Researcher: The target is a bacterial 5-formyltetrahydrofolate cyclo-ligase, with this sequence: MNTKALRHAARTRRRQLSNQTHEAHSLQLKHLASAYTAFRHSHRIAFYFAADGEIDPAPLVEHARHSGKRCFFPVLRNRPSRSLWFAEHKIEGRLKNNRFGIPEPASHHKHISMPWGLDLIFVPLVAFDTQGNRLGMGGGYYDRTLAFRKNRRHWPGPRLVGLAHECQRVDDLQAKPWDIQLDAIITEQKVYSFR

The starting binder is a nanobody: EVQLVESGGGLVQPGGSLRLSCAASGFTFSIAYMSWVRQAPGKGLEWIGRILYLGFTEYNPSLESLVTISRDNSKNTLYLQMNSLRAEDTATYYCARSHRYSRSYIPGLAYWGQGTTVTVSS

A model of the two together, with the target as the first chain:
């Protein structure tokens, strides 16, 4: 099955989840991720605003905040960049939709972090396999954002952890030379550890 | 069960300010996606704005200079601050909750309060 077909099938499966199932999955994700060792040891953590049926990390973000962790969210860089920086959450911060209709912090931020300045980055995905490969929406933003990892293979860097519904698992993805493998994937059912 | 109860409506003079409250129960308020919506007499629903977890806000562009949405998670209460009120701001104001984040503003709302009426008049 080609990449387009795999992407479409996985998006369809997650879109078919009921609202009640989505909420339950988000709570189970919090339980599993909060016990995950890399999460417990991280202080500067990037999350995302769930869209298009993605598993919503909101319960986990609330837990992280109450545990004293600093929470960051993606912001688009100025063109022509197709990569992300991350803005720390500010209390009562405003959102605006970026050019793709995805929310990001709208207020000025003095606490912008580049990806390599974080301890842990939670990565959204459309499909994943049990070898740590993932398939995104096709824009390549996270692959470009995380590409520094290939040039620093001996550096610790941030942990890269995918979040997904279990129904987004596929048998085998063909990694491309520019793809970044994840250190772990957490679903509502289990933690898949690769590194 | 989910319950949303608005309060703080009433009569206010043009140019005045008013803060509406929405008391929430029956769900985990701190991670909920909450909205304010209004309906002027004889008009359709108008989305005012929403607040996500951690206090992130998004506003109807036509109203964003006039309103501020906030939440107090310790009191399970949603707020709408309105300033420089005009006669056209006369409406019933509702708070509402959605199951999850949605790009569709009003169609994504699942639970509604009874509303509180604001009248802006001399």
């Amino acid at each position: 099955m080609n990449t387009k077909a795999l992407r479409h099938a996985a998006r369809t499966r997650r879109r078919q989840l009921s609202n009640q199932t989505h909420e339950a999955h988000s709570l189970q994700l919090k339980h599993l991720a909060s016990a995950y060792t890399a999460f417990r040891h991280s202080h500067r953590i990037a999350f995302y605003f769930a869209a298009d049926g993605e598993i919503d990390p909101a319960p986990l973000v609330e837990h992280a905040r109450h545990s004293g962790k600093r929470c960051f969210f993606p912001v688009l860089r100025n063109r022509p960049s197709r990569s992300l920086w991350f803005a720390e959450h500010k209390i009562e911060g405003r959102l605006k939709n970026n050019r793709f209709g995805i929310p990001e912090p709208a207020s000025h931020h003095k606490h912008i972090s580049m990806p390599w300045g974080l301890d842990l980055i939670f990565v959204p995905l459309v499909a994943f396999d049990t070898q740590g490969n993932r398939l995104g929406m096709g824009g390549g933003y996270y692959d470009r954002t995380l590409a520094f990892r290939k040039n620093r293979r001996h550096w610790p860097g941030p942990r890269l952890v995918g979040l997904a519904h279990e129904c987004q698992r596929v048998d085998d993805l063909q990694a491309k030379p520019w793809d970044i493998q994840l250190d772990a994937i957490i679903t509502e059912q289990k933690v898949y550890s690769f590194r | 069960e989910v319950q949303l109860v608005e309060s703080g409506g009433g009569l206010v003079q043009p140019g005045g300010s008013l803060r509406l409250s929405c008391a929430a129960s029956g769900f985990t308020f701190s991670i909920a996606y909450m909205s304010w919506v209004r309906q002027a007499p004889g008009k359709g629903l108008e989305w005012i704005g929403r607040i996500l977890y951690l206090g992130f806000t998004e506003y109807n562009p036509s109203l964003e200079s006039l309103v501020t949405i906030s939440r107090d998670n310790s009191k399970n209460t949603l707020y709408l601050q309105m300033n420089s009120l005009r006669a056209e701001d006369t409406a019933t104001y509702y708070c509402a909750r959605s199951h999850r984040y949605s790009r569709s503003y009003i169609p994504g709302l699942a639970y509604w309060g009874q509303g509180t009426t604001v009248t802006v008049s001399s």

Where does it sit?

Modeller: The site spans helices, strands and loops. Target Phe49, Val61, Phe73 and Leu95 offer hydrophobic surface, while Glu23, Asp56 and Arg94 offer charged partners. Numbering is sequential along each chain, without an antibody scheme. All structures here are computed, so every effect on binding is a prediction rather than a measurement.

Researcher: What does Tyr53Phe/Leu54Arg/Thr57Val do to the nanobody?

Modeller: This candidate is predicted to bind far more weakly than the parent sequence, meaning the best design so far. In the parent's CDR2 loop, Tyr53 rests against target Phe49, Ala58 and Val61, Leu54 meets target Val61, Arg65 and His89, and Thr57 pairs its backbone with target Gly93 and Leu95. The candidate cannot be placed reliably. An arginine beside target Arg65 may be repelled, but no substitution is isolated.

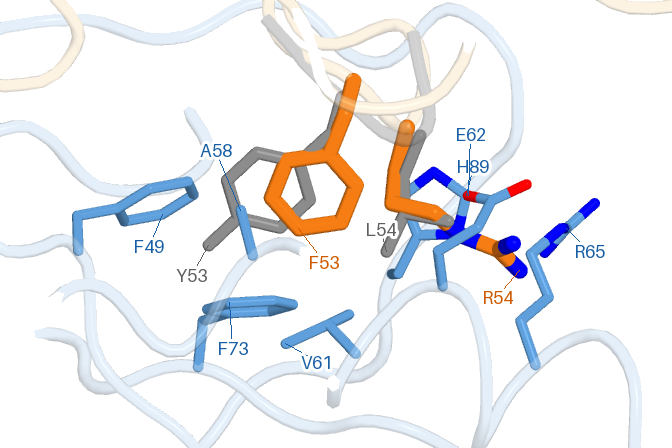
Leu54Arg and Tyr53Phe overlaid on the parent's pose near target Phe49, Val61 and Arg65, with old side chains gray, new ones orange and target residues blue. Here and below, any dashes link polar atoms that lie close in one sampled model; some don't hold up in repeat predictions, and the text doesn't count them.

Researcher: What about Phe56Ile?

Modeller: It is predicted to impair binding greatly. The binder's Phe56, in CDR2, lies against target Phe49, Phe73, His89 and Leu95, and with isoleucine no dependable pose emerges. Hydrophobicity alone seems insufficient; this patch probably suits a broad, flat ring.

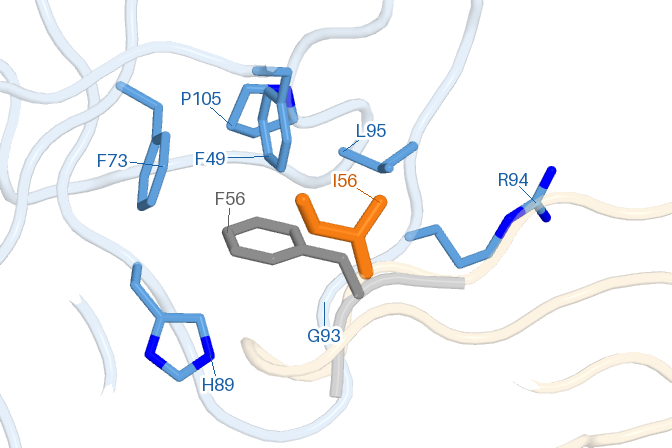
Phe56Ile overlaid on the parent's pose among target Phe49, Phe73, His89 and Leu95.

Researcher: And Ile31Val/Arg100Lys?

Modeller: Weaker binding is predicted. Ile31 in CDR1 touches target Ala58, Pro59 and Glu62, while Arg100 in CDR3 hydrogen-bonds to target Asn19 and His22. Valine offers less surface and lysine fewer hydrogen-bonding options, so either could matter, but the new contacts are uncertain.

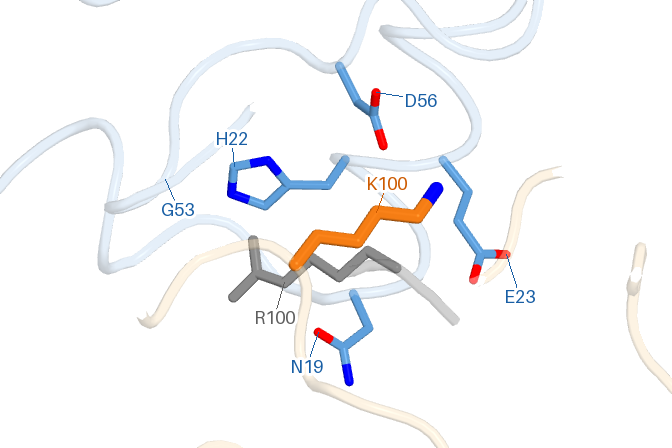
Arg100Lys near target Asn19, His22 and Glu23.

Researcher: How does Tyr53Trp/Phe56Tyr/Arg97Met fare?

Modeller: It is predicted to impair binding, and its placement is unclear. Methionine cannot keep the salt bridge between CDR3's Arg97 and target Glu23. The enlarged CDR2 side chains might also crowd target Phe49, which both originals touch.

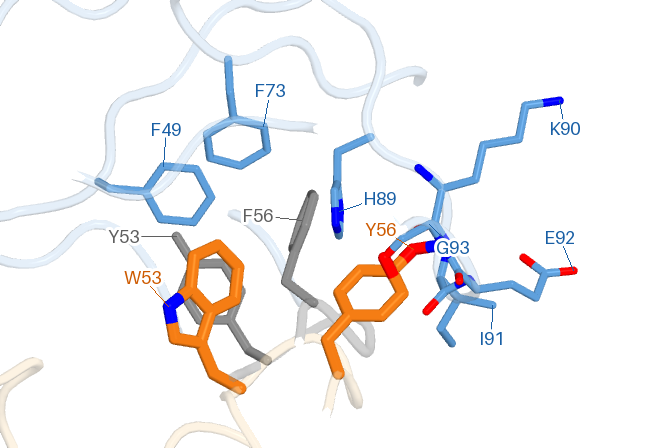
Phe56Tyr and Tyr53Trp with target Phe49, Phe73 and His89.

Researcher: What happens with Ser30Thr/Leu52Ile/Leu54Trp?

Modeller: The candidate is predicted to bind much more weakly, so the parent sequence stays. There, CDR1's Ser30 only grazes target Glu62, CDR2's Leu52 contacts target Phe49 and Leu95, and binder Leu54 adds a backbone hydrogen bond to its packing against target His89. Tryptophan may be too bulky there, though no trustworthy pose shows this.

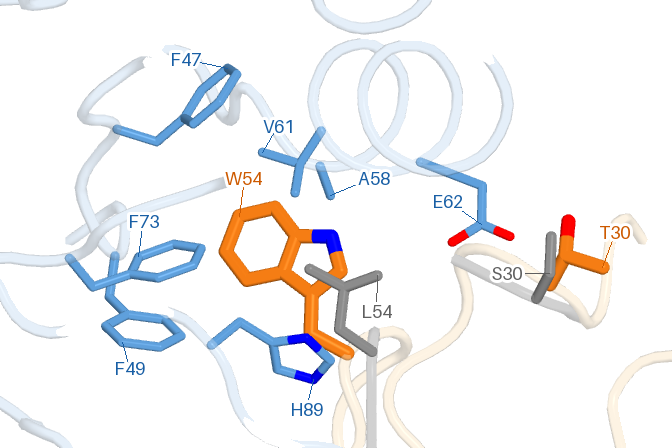
Leu54Trp and Ser30Thr superimposed on the parent's pose near target Val61, Glu62 and His89.

Researcher: And Leu52Ile alone?

Modeller: It is predicted to improve binding greatly, and this candidate becomes the parent sequence. Isoleucine keeps the contact with target Phe49 but not Leu95, and binder Glu58 loses its hydrogen bond to target Asn97, so the contacts do not explain the gain. The previous candidate's loss now points toward its other substitutions, or the combination.

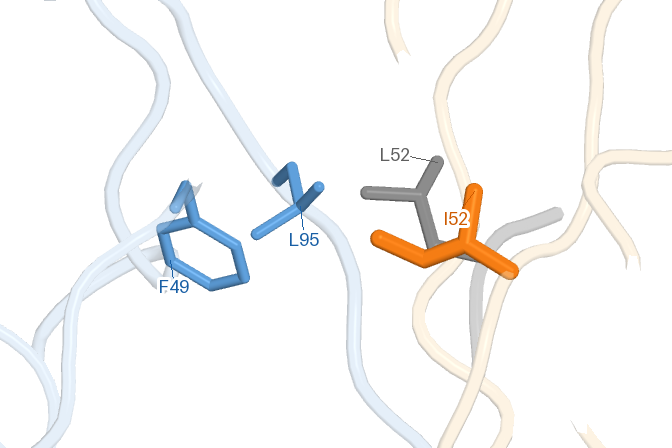
Leu52Ile beside target Phe49 and Leu95.

Researcher: What comes of Ile31Val/Leu54Arg/Arg103Gln?

Modeller: Much weaker binding is predicted, with no settled arrangement. In the parent, Ile31 touches target Pro59 and Glu62, Leu54 touches target Val61, Arg65, Phe73 and His89, and CDR3's Arg103 touches target Ile102. Each candidate replacing binder Leu54 fares badly, suggesting leucine suits that spot, although other substitutions always accompany the change.

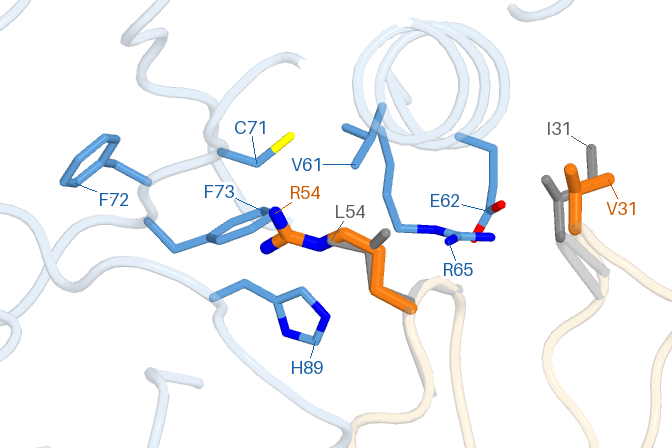
Leu54Arg and Ile31Val overlaid on the parent's pose near target Val61, Glu62, Arg65 and His89.

Researcher: How about Glu58Gln/His99Phe?

Modeller: This pair is predicted to bind more tightly and is carried forward. In CDR2, Glu58 only brushes the target, whereas Gln58 lies against target Leu95 and hydrogen-bonds to Asn97. In CDR3, Phe99 keeps histidine's packing against target Asn19 and Glu23 but gives up the hydrogen bond to Glu23. Binder Tyr101 gains a hydrogen bond to target Asn97, while binder Arg100 loses its bond to target His22 and binder Phe56 leaves target Pro105. Either substitution could supply the benefit.

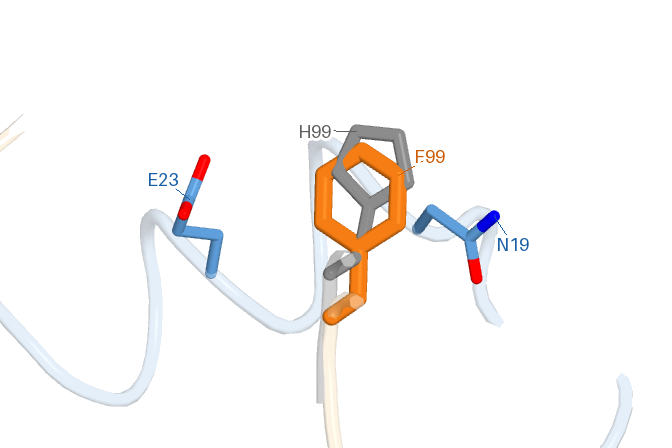
His99Phe beside target Asn19 and Glu23.

Researcher: What does Thr28Pro do?

Modeller: Predicted binding is essentially unchanged, and the parent sequence stays. Neither residue at this CDR1 position makes lasting contact with the target, which probably explains the tolerance.

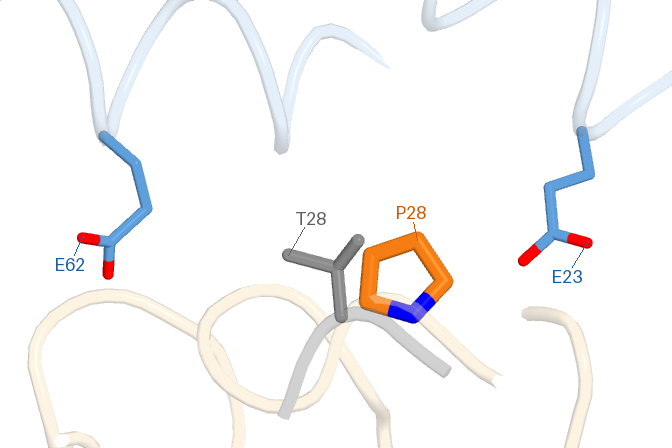
Thr28Pro with target Glu23 and Glu62.

Researcher: And Phe56Asn?

Modeller: It is predicted to impair binding severely. Asparagine hydrogen-bonds to target His89 and the backbones of Lys90 and Gly93, but loses the ring's contacts with target Phe49 and Phe73. Binder Tyr53 loses those same partners, and binder Tyr101 no longer bonds to target Asn97. As with isoleucine, the likely cost is aromatic packing, which the new hydrogen bonds apparently cannot repay.

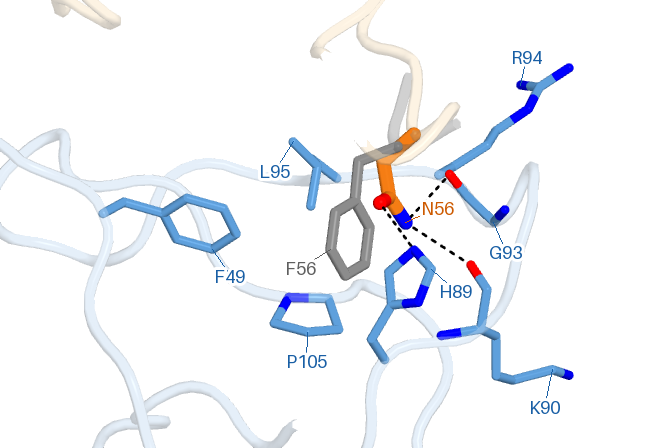
Phe56Asn among target Phe49, His89, Lys90 and Gly93.

Researcher: What about Arg103Ser/Ser104Asp/Tyr105Pro?

Modeller: These CDR3 substitutions are predicted to improve binding, and all enter the parent sequence. Ser103 touches target Gly101 as arginine does, position 104 has no steady partner either way, and Pro105 drops tyrosine's hydrogen bond to target Asn97. Elsewhere, framework Arg71 gains a salt bridge to target Glu62. A change in loop shape may adjust how the nanobody sits, but no single substitution can be credited.

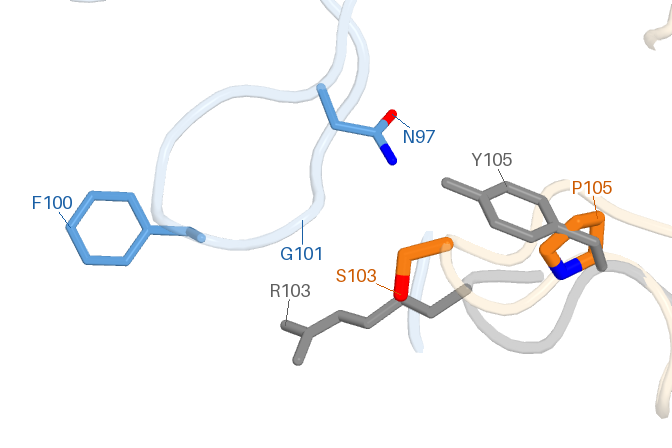
Arg103Ser and Tyr105Pro near target Asn97, Phe100 and Gly101.

Researcher: How does Tyr33Phe/Arg100Pro compare?

Modeller: It is predicted to bind far more weakly, and its position on the target is unresolved. The parent's Tyr33, in CDR1, hydrogen-bonds to target Asp56, and its Arg100 to target Asn19. The substitutions remove both polar groups, and proline may also distort CDR3.

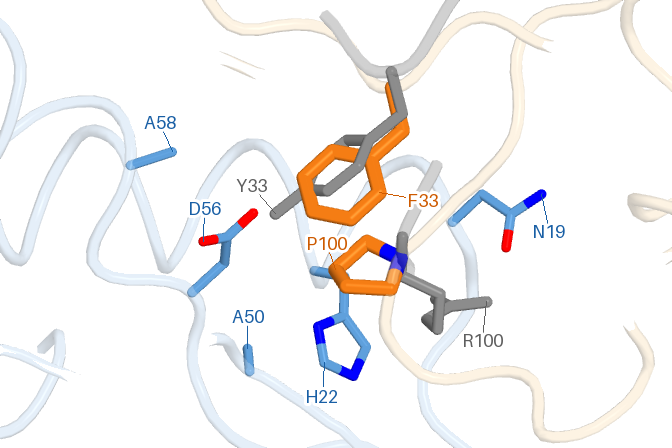
Arg100Pro and Tyr33Phe with target Asn19, His22 and Asp56.

Researcher: And Ile52Leu/Ser103Pro/Asp104Gly?

Modeller: Binding is predicted to be greatly impaired. In this parent, Ile52 meets target Phe49 and Leu95, whereas leucine only skims Leu95. Binder Pro103 loses serine's contact with target Gly101, and position 104 still lacks a steady partner. Binder Arg100 gains a salt bridge to target Asp56, but binder Arg71 loses its own to target Glu62. This fits the earlier preference for isoleucine, though the CDR3 changes may contribute.

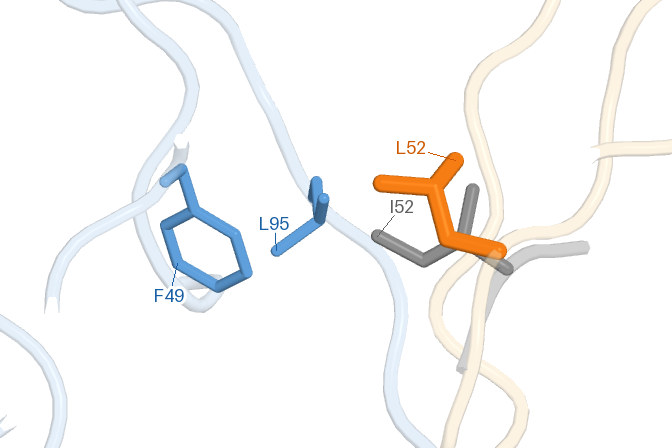
Ile52Leu beside target Phe49 and Leu95.

Researcher: What happens with Ser103Arg/Pro107Gly?

Modeller: The candidate is predicted to bind about as well as the parent sequence and is not kept. Either residue at binder position 103 touches target Gly101, and neither at 107 holds a target contact. Binder Arg71 loses its salt bridge here too, suggesting that bridge is not decisive alone.

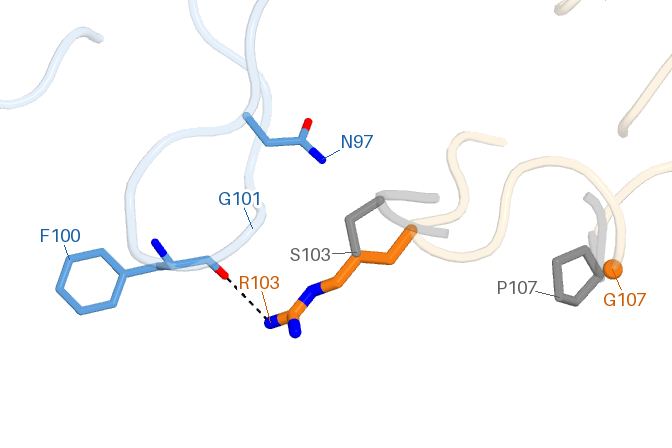
Ser103Arg and Pro107Gly with target Asn97, Phe100 and Gly101.

Researcher: What about Gln58Val?

Modeller: It is predicted to bind more weakly. Valine still touches target Leu95 but cannot make glutamine's hydrogen bond to Asn97. Binder Ile52 also loses target Leu95, and binder Tyr53 and Arg71 lose target Glu62. A neutral amide seems useful here, reaching a polar partner while still packing.

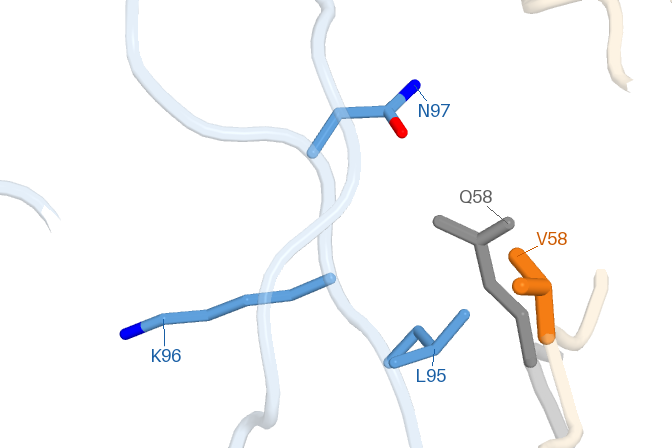
Gln58Val near target Leu95, Lys96 and Asn97.

Researcher: And Ile31Tyr/Phe99Tyr?

Modeller: No clear change in binding is predicted, so the parent sequence stays. Binder Tyr31 covers target Ala58, Pro59 and Glu62 just as isoleucine does. Binder Tyr99 keeps the contacts with target Asn19 and Glu23 and adds a hydrogen bond to Gln20. Both positions appear to have room, although opposing effects could cancel.

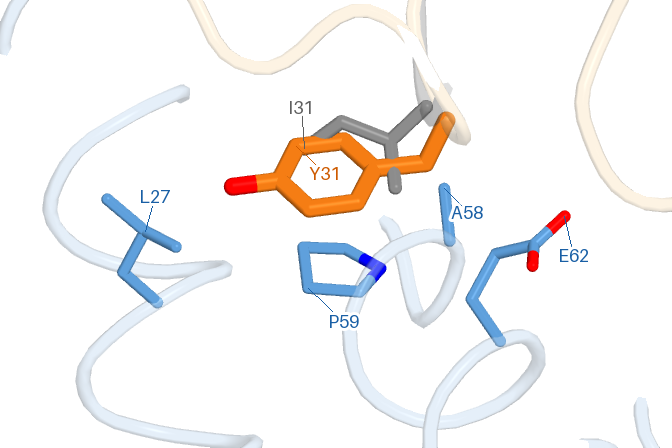
Ile31Tyr with target Leu27, Ala58, Pro59 and Glu62.

Researcher: Which design comes out best overall?

Modeller: The one carrying Leu52Ile/Glu58Gln/His99Phe/Arg103Ser/Ser104Asp/Tyr105Pro. It is predicted to bind far more tightly than the starting nanobody, with a confidently modelled interface. Its sequence is: EVQLVESGGGLVQPGGSLRLSCAASGFTFSIAYMSWVRQAPGKGLEWIGRIIYLGFTQYNPSLESLVTISRDNSKNTLYLQMNSLRAEDTATYYCARSFRYSSDPIPGLAYWGQGTTVTVSS

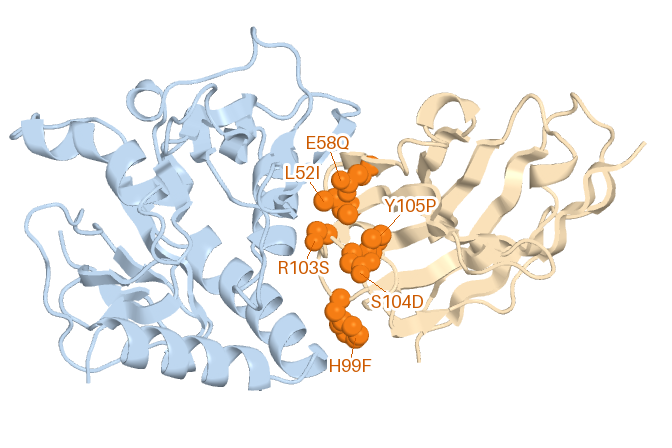
The whole final complex, with the target pale blue, the binder pale orange and side chains that differ from the start as orange spheres.

Researcher: What does this target want from a binder?

Modeller: The predictions favor a closely fitted, hydrophobic CDR2, with Ile52, Tyr53, Leu54 and Phe56 covering the patch around target Phe49, Val61, Phe73 and Leu95, and binder Thr57 pairing backbones with the target strand. Single substitutions give the clearest evidence: isoleucine over leucine at binder position 52, phenylalanine over isoleucine or asparagine at 56, and glutamine over valine at 58.

Around that core, the favored design keeps polar links from binder Tyr33, Glu64, Arg97 and Arg100 to target Asp56, Arg94, Glu23 and Asn19, respectively. It also has a sizeable hydrophobic side chain at binder position 31 and an aromatic ring at 99, while positions 28 and 103 appear more permissive.

The predictions argue against trading the ring at binder position 56 for hydrogen bonds. Less certainly, because those substitutions come in groups, they discourage arginine or tryptophan at 54 and removing the polar groups at 33, 97 and 100.